Side-chain requirements for a minibinder against a HicB family antitoxin

The surface that the binder covers has two adjoining parts. One is a set of strands displaying a tryptophan among small residues, and the other is a helical face on which aliphatic side chains lie between charged and polar ones. It belongs to a type II toxin-antitoxin system HicB family antitoxin from Acidobacteriota, and the chain used here may be only one domain of that protein. All structures and outcomes below are computed rather than measured, with effects on binding inferred from how well each modelled complex fits together.

The target sequence is MKNHVFNIVVEEDEHEDGRPAFRAYCPALESMGAATWGDTREEAIKHIGEVLHIIVDELSEEGKEIPPDALISSTRSSAVSVSV

The starting design, a 94-residue minibinder, is SPEERRRPRLKKLSGLLINLFHEAKEAIEKGEADEENVERIAEDLEDVIEEAAEVAGEEAAERFQELLDAAEDMEDLAEALLKSIVGIQRLLDQ

Here is the predicted structure of the unmutated complex.
């Protein structure tokens, strides 16, 4: 089993009705749909982890590697681990 | 423009799907993934798919319907919901 630590950004956003929300995204995989949101920072982080799991599965099924730019070793920004 | 009017509706669809996904996941975690709950969430997803045909287009709605049709239990349904969320997000990023 391999774990990957993804480089993600979490930022303030708004629901359609203007209520506060948080957007989480993985810049390197954004074109593949690696962005989502949550009512709290923790929810947004949980959601992007679930989204990334789907995207990683799609890459694996296509025989493609995760772009190295999507991965991070440990530090500076928010990160989420996805087991494959 | 039509695309600008679609972004708010796409975000609404995404929110509905996220709520259903969490309901499905919660049911699995609590051991409440019986046939009645599967049918309820599947019916709610059907309603979202109908709106998706109007908002996101027929091609997207057909994709979501195929995912729903292939789902046999709550875990399949949760996966269908998550894949539909990813699909909507791809449209939002265009």
């Amino acid at each position: 089993m391999k774990n990957h630590v993804f480089n993600i950004v979490v930022e303030e956003d708004e629901h359609e009705d203007g209520r506060p929300a948080f957007r989480a995204y993985c810049p390197a995989l954004e074109s593949m749909g690696a962005a989502t949101w949550g009512d709290t920072r923790e929810e947004a982080i949980k959601h992007i982890g679930e989204v990334l799991h789907i995207i990683v599965d799609e890459l694996s099924e296509e025989g493609k590697e995760i772009p190295p730019d999507a991965l991070i070793s440990s530090t500076r920004s928010s990160a989420v681990s996805v087991s494959v | 423009s039509p695309e600008e009017r679609r972004r708010p509706r796409l975000k609404k669809l995404s929110g509905l799907l996220i709520n259903l996904f969490h309901e499905a996941k919660e049911a699995i975690e609590k051991g409440e993934a019986d046939e009645e709950n599967v049918e309820r969430i599947a019916e709610d997803l059907e309603d979202v798919i109908e709106e998706a045909a109007e908002v996101a287009g027929e091609e997207a709605a057909e994709r979501f319907q195929e995912l729903l049709d292939a789902a046999e239990d709550m875990e399949d349904l949760a996966e269908a919901l998550l894949k539909s969320i990813v699909g909507i997000q791809r449209l939002l990023d265009q």

The binder meets the target with its first and fourth helices. From the first, Ile18, Phe21 and His22 rest against the target's Trp37, Glu50 and His47, respectively. From the fourth, Leu82, Lys83 and Val86 together cover the target's Val51 and Ile54, while Gln89 and Arg90 lie over the region around its Met32 and Gly33. Each mutant is made from, and compared with, the best design so far, called the baseline.

By the model's reckoning, the Pro8Met mutant is about as good a binder as the baseline. Pro8, in the binder's first helix, only grazes the target's loop residue Glu16, and the methionine finds no lasting partner. A longer, more flexible side chain apparently has little to offer at this edge of the interface, and the mutation is not kept.

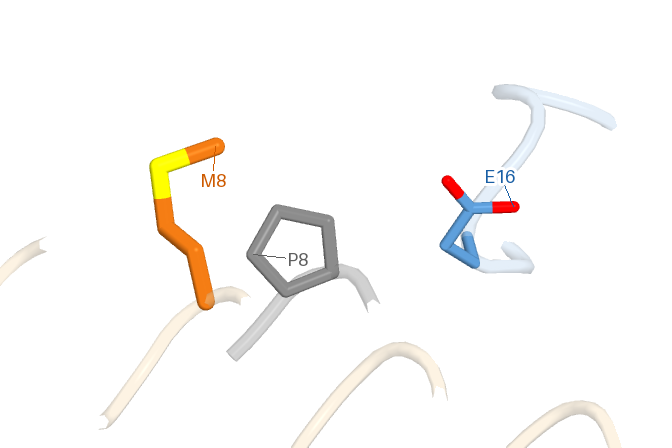
Pro8Met is shown beside the target's Glu16, with the old side chain in gray, the new one in orange and target residues in blue. These views use one predicted model apiece and draw its polar contacts as dashes; the text follows the consensus of the predictions, so the two can differ.

The combination of Glu79Leu, Gln89Tyr and Arg90Leu seems, in the prediction, to diminish affinity. All three lie in the binder's fourth helix. In the baseline, Glu79 brushes the target's Ile54, Gln89 lies against Gly33 and Ala35, and Arg90 rests on Met32, hydrogen-bonds to its backbone and forms a salt bridge with Glu58. Leucine can make neither of these polar bonds, but the mutant cannot be placed reliably on the target, and the loss cannot be assigned to one mutation. The baseline stands.

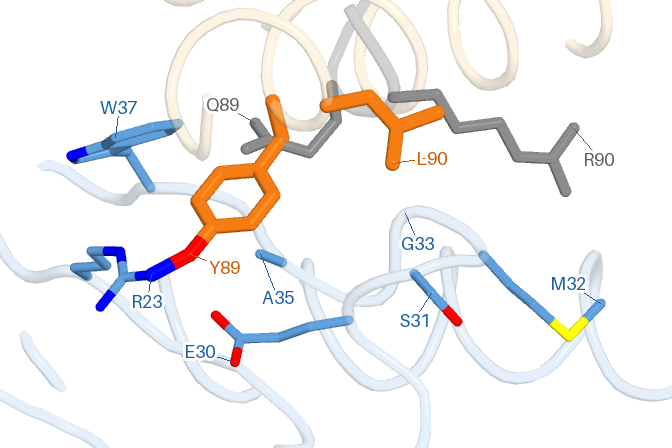
Gln89Tyr and Arg90Leu are shown with target residues including Met32, Gly33 and Ala35.

Phe21Ile with Arg90Tyr may render the binder less potent than the baseline, according to the model. The binder's Phe21 normally lays its ring against the target's Glu50, and the shorter, branched isoleucine may cover it less well. Tyrosine at position 90, meanwhile, has no positive charge to offer the target's Glu58. Either could matter, but no trustworthy arrangement of the complex emerges, and both are discarded.

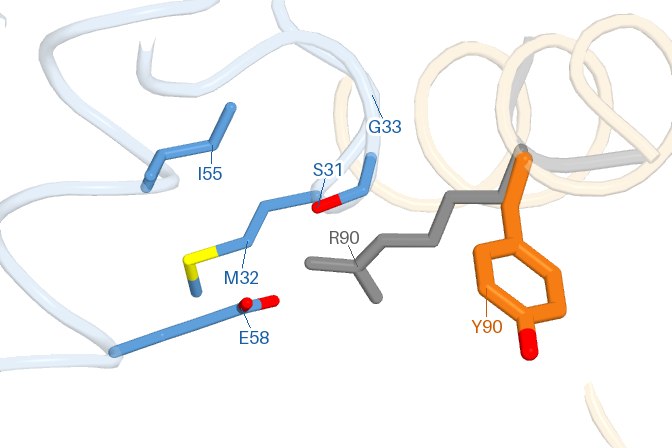
Arg90Tyr is shown near the target's Met32 and Glu58, with the mutant laid onto the baseline's pose.

Once Glu79Asp and Arg90Gln are made, the binder is predicted to grip the target more loosely than the baseline does. Aspartate shortens a side chain that only just reaches the target's Ile54. Glutamine can still donate hydrogen bonds, but it lacks the charge with which the binder's Arg90 pairs with Glu58. The lost charge is the likelier cause, although the mutations are not separated and the new contacts are uncertain. Neither is retained.

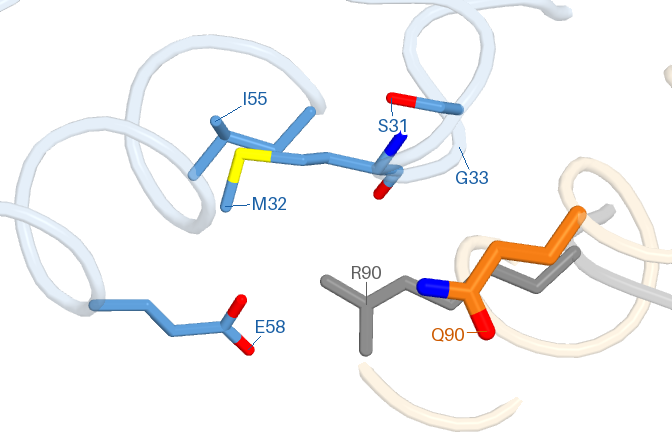
Arg90Gln is shown with the target's Met32, Gly33 and Glu58.

With Lys83Leu, binding is expected to decrease relative to the baseline. The binder's Lys83 leans on the target's Ile54, a hydrophobic partner that leucine might be thought to suit. The mutant has no well-defined position on the target, however, and the contacts do not explain why. Lysine stays.

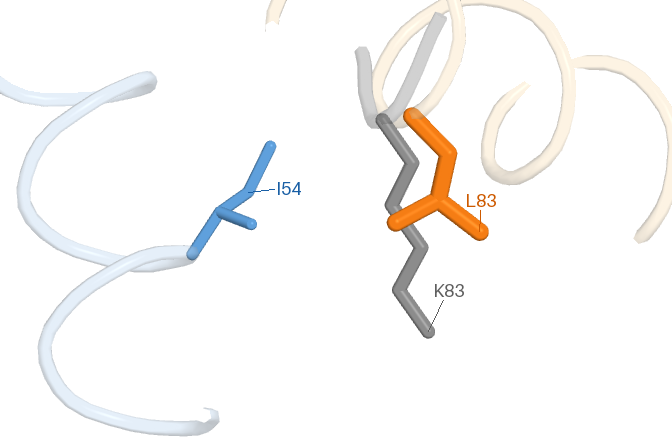
Lys83Leu is shown beside the target's Ile54.

Arg90Tyr on its own pushes predicted binding downward. The model again fails to settle on a complex, so this mutation is sufficient for a loss even with the binder's Phe21 intact. A rigid, neutral ring presumably cannot serve both the backbone of the target's Met32 and the carboxylate of Glu58, as the flexible arginine does. The baseline is unchanged.

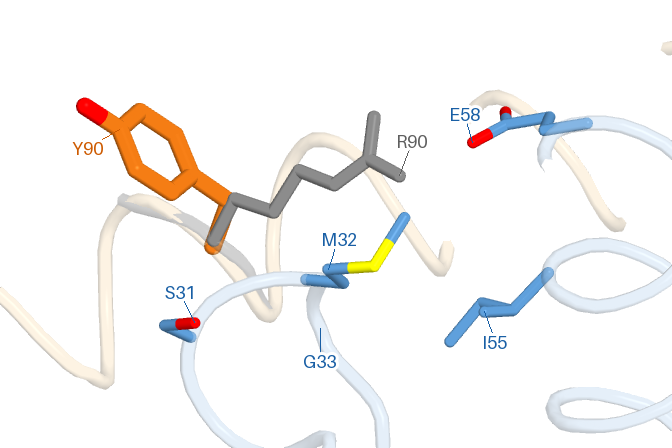
Arg90Tyr, made alone, is shown near the target's Met32 and Glu58, with the mutant laid onto the baseline's pose.

The mutant carrying Lys11Tyr and Ile18Leu is, as the model has it, about as good a binder as the baseline. It sits differently on the target, though. The binder's Lys11 had lightly touched the target's Asp13, Glu14 and Glu16, whereas Tyr11 lies against His47 and hydrogen-bonds to it. Position 18 leaves the target's Trp37 and only skims Arg23 and Ala35. One set of contacts appears to be traded for another of similar worth, and the pair is not adopted.

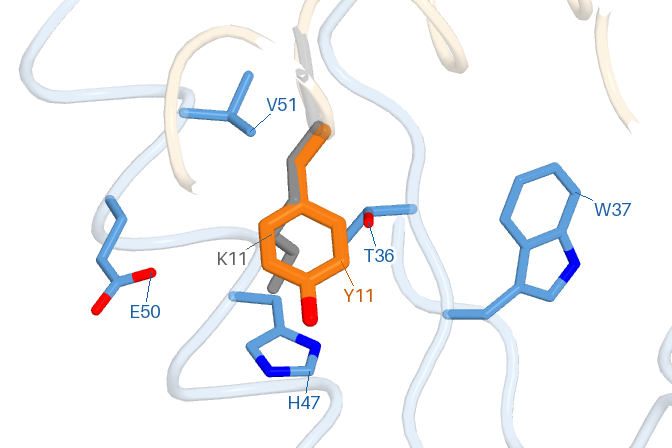
Lys11Tyr is shown with target residues including Trp37 and His47, with the baseline binder laid onto the new pose.

Leu82Met together with Arg90Lys seems to lower the computed affinity. The binder's Leu82 fits against the target's Glu50, Val51 and Ile54, and methionine replaces its branched shape with a more mobile chain. Lysine preserves the charge at position 90, but it is shorter than arginine and may not reach both Met32 and Glu58. With two mutations and no dependable model of the complex, neither explanation can be confirmed. Both are dropped.

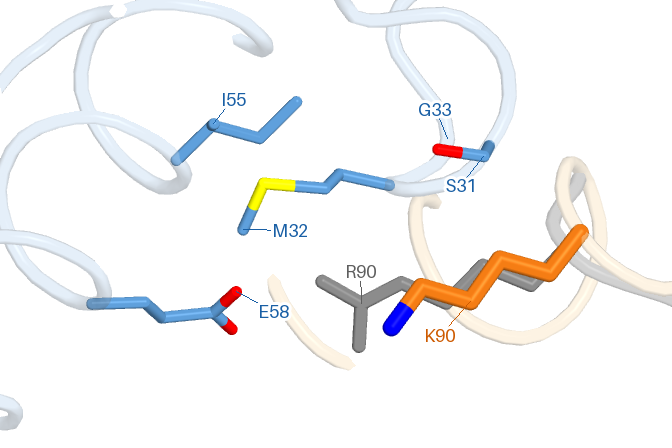
Arg90Lys is shown with the target's Met32, Ile55 and Glu58.

Val86Leu may, on this prediction, leave the binder less potent than the baseline. The binder's Val86 sits against the target's Val51, within the hydrophobic part of the helical face. Leucine is just as apolar but reaches further, so crowding is a plausible cause, though the mutant's placement is too uncertain to show a clash. Valine is retained.

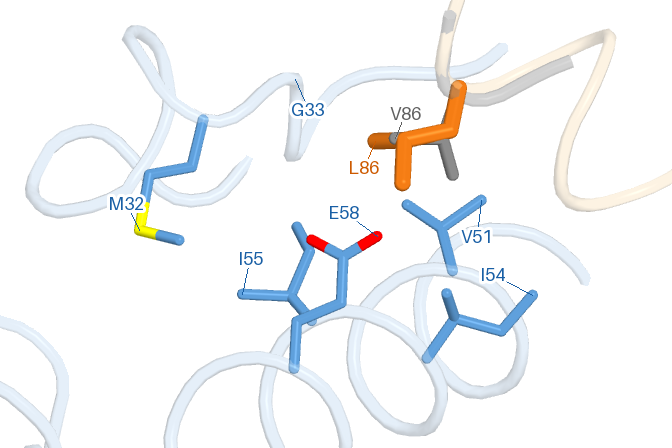
Val86Leu is shown among target residues including Val51, Ile54 and Ile55.

Once Arg90Asn is made, the modelled binder holds the target more loosely than the baseline does. Asparagine is polar but short and neutral, and it is unlikely to span the distance from the target's Met32 to Glu58. No credible bound arrangement is found, and the arginine remains.

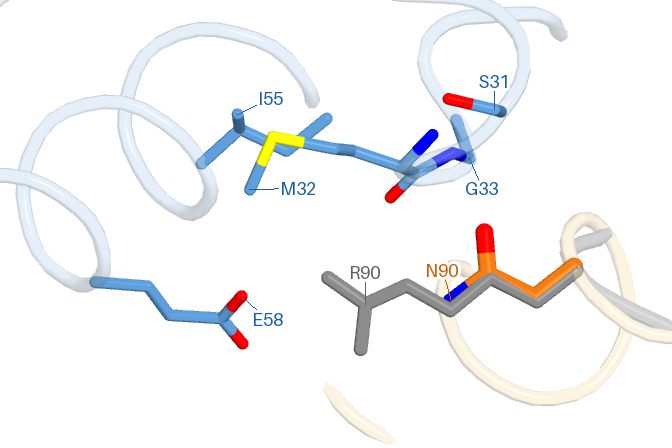
Arg90Asn is shown near the target's Met32 and Glu58, with the mutant laid onto the baseline's pose.

With His22Glu, binding is expected to increase greatly relative to the baseline. His22, in the binder's first helix, merely rests against the target's His47, while the glutamate keeps that contact and adds a hydrogen bond. A carboxylate is a good acceptor for an imidazole NH group. Elsewhere, the binder's Lys11 and Leu92 both come to lie against the target's Trp37, which suggests that the new bond helps seat both helices more closely. This mutant becomes the baseline.

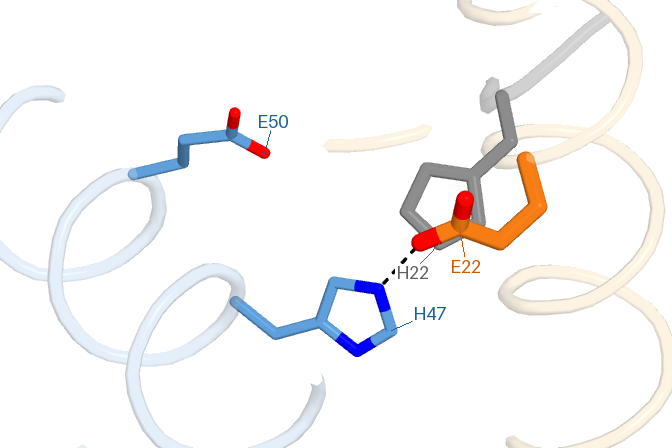
His22Glu is shown with the target's His47 and Glu50.

Leu92Lys pushes the computed binding downward. Leu92, near the end of the binder's fourth helix, now presses on the target's Trp37, and lysine maintains no contact with the target at all. The indole ring probably favors a compact apolar neighbor over a charged chain that is better accommodated in water. Leucine is kept.

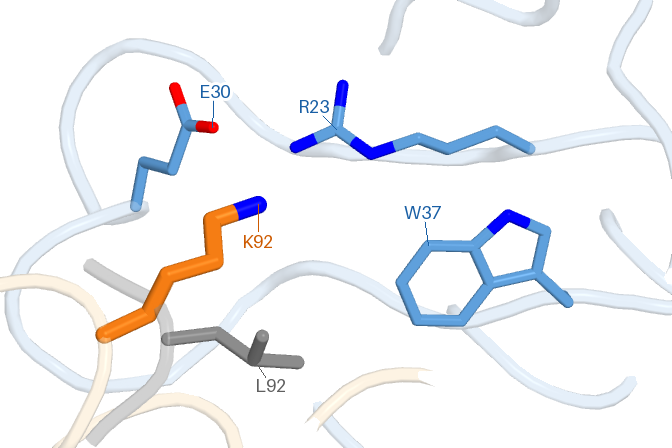
Leu92Lys is shown with the target's Arg23, Glu30 and Trp37.

By the model's reckoning, the Arg90Ile mutant is a far weaker binder than the baseline. Isoleucine still touches the target's Met32, but the backbone hydrogen bond and the salt bridge with Glu58 are gone. The loss also spreads, as the binder's Val86 parts from Ile54, and its Lys11 and Leu92 part from Trp37. The polar bonds of Arg90 thus appear to anchor the wider interface in a way that hydrophobic contact alone cannot. The mutation is rejected.

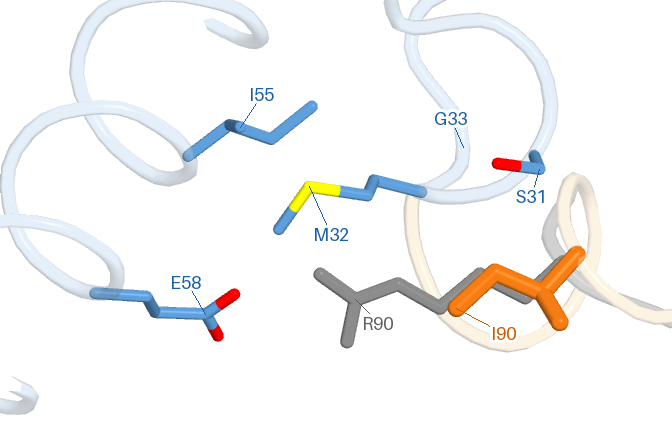
Arg90Ile is shown with the target's Met32, Ile55 and Glu58.

Phe21Tyr with Glu79Arg seems to enhance the predicted affinity. The binder's Tyr21 preserves the ring's contact with the target's Glu50 and adds a hydrogen bond, which its hydroxyl makes possible. At position 79, a glutamate that scarcely reached the target's Ile54 becomes an arginine paired with Asp57. Both mutations supply partners for acidic groups on the target, although their separate shares are unknown. They are carried forward together in the new baseline.

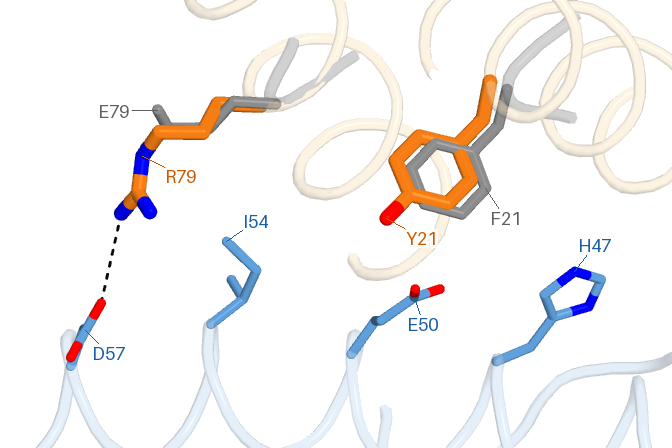
Phe21Tyr and Glu79Arg are shown with the target's His47, Glu50, Ile54 and Asp57.

Ile18Glu, Lys25Gln and Leu82Ile together may render the binder much less potent than the baseline, the model suggests. The binder's Glu18 stays against the target's Trp37, reaches His47, and hydrogen-bonds to Thr36 and the Trp37 backbone, but it places a charge where an apolar residue had been. Gln25 loses touch with the target, giving up the salt bridge that Lys25 made with Glu50 along with an unfavorable approach to Lys46. Ile82 meets Glu50 and Ile54 much as leucine did. In addition, the binder's Tyr21 loses its hydrogen bond to Glu50, and its Glu22 comes close to the similarly charged Glu43 of the target. The new hydrogen bonds apparently cannot offset these costs, though no single mutation can be blamed. None is kept.

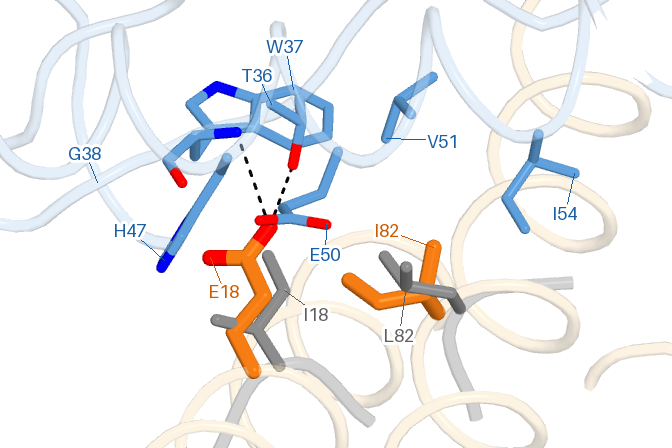
Ile18Glu and Leu82Ile are shown with target residues including Thr36, Trp37, Glu50 and Ile54.

Once Gly15Phe, Ile18Leu and Gln89Gly are made, the binder is predicted to grip the target more tightly than the baseline does. The binder's Gly15 had no stable contact, whereas Phe15 spreads over the target's His15, Ala21, Trp37 and Gly38. Leu18 keeps the contact with Trp37 and extends to His47. Gly89 gives up the glutamine's close fit against Gly33 and Ala35 and only brushes these and Glu30, while the binder's Asp93 settles against Ser31. The surface buried by the phenylalanine is an attractive explanation, but no mutant isolates it, and Ile18Leu has otherwise been seen only with Lys11Tyr in a different pose. All three are adopted.

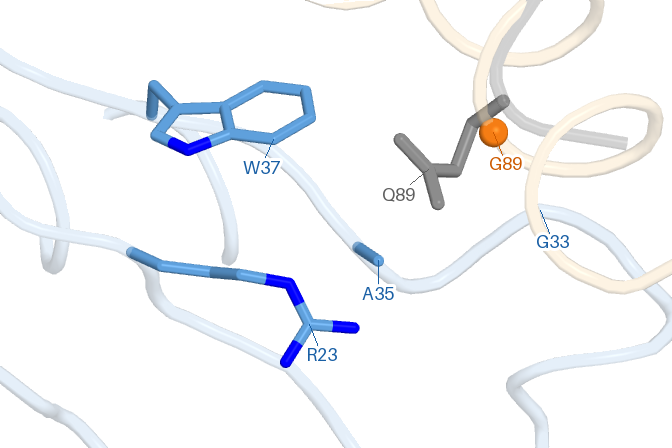
Gln89Gly is shown with the target's Arg23, Gly33, Ala35 and Trp37.

This mutant is the best design overall. It carries Gly15Phe, Ile18Leu, Phe21Tyr, His22Glu, Glu79Arg and Gln89Gly, its interface is modelled with confidence, and it is predicted to bind far better than the starting design. In this complex the binder's Glu22 also forms a salt bridge with the target's Lys46, while Arg79 rests on Ile54 and no longer shows its pairing with Asp57.

Its sequence is SPEERRRPRLKKLSFLLLNLYEEAKEAIEKGEADEENVERIAEDLEDVIEEAAEVAGEEAAERFQELLDAAEDMEDLARALLKSIVGIGRLLDQ

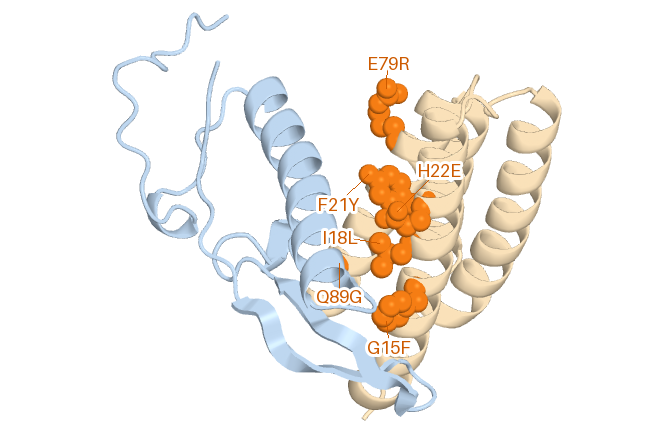
The whole final complex is shown with the target in pale blue, the binder in pale orange and the side chains that differ from the starting design as orange spheres.

The predictions favor a binder that combines two hydrophobic patches with well-placed polar anchors. The target's Trp37 is best surrounded by apolar side chains, here Phe15, Leu18 and Leu92, while its Val51 and Ile54 are covered by Leu82, a compact Val86 and Lys83. The clearest polar preferences are for arginine at binder position 90, linking the target's Met32 backbone to Glu58, and glutamate at position 22, bonding to His47. Tyr21 and Lys25 suit the target's Glu50, although the evidence for them, as for positions 15, 18, 79, 82 and 89, comes from combined mutations. The predictions argue against replacing Arg90, enlarging Val86 to leucine, putting leucine at position 83 or lysine at position 92, and, less certainly, introducing a charge at position 18.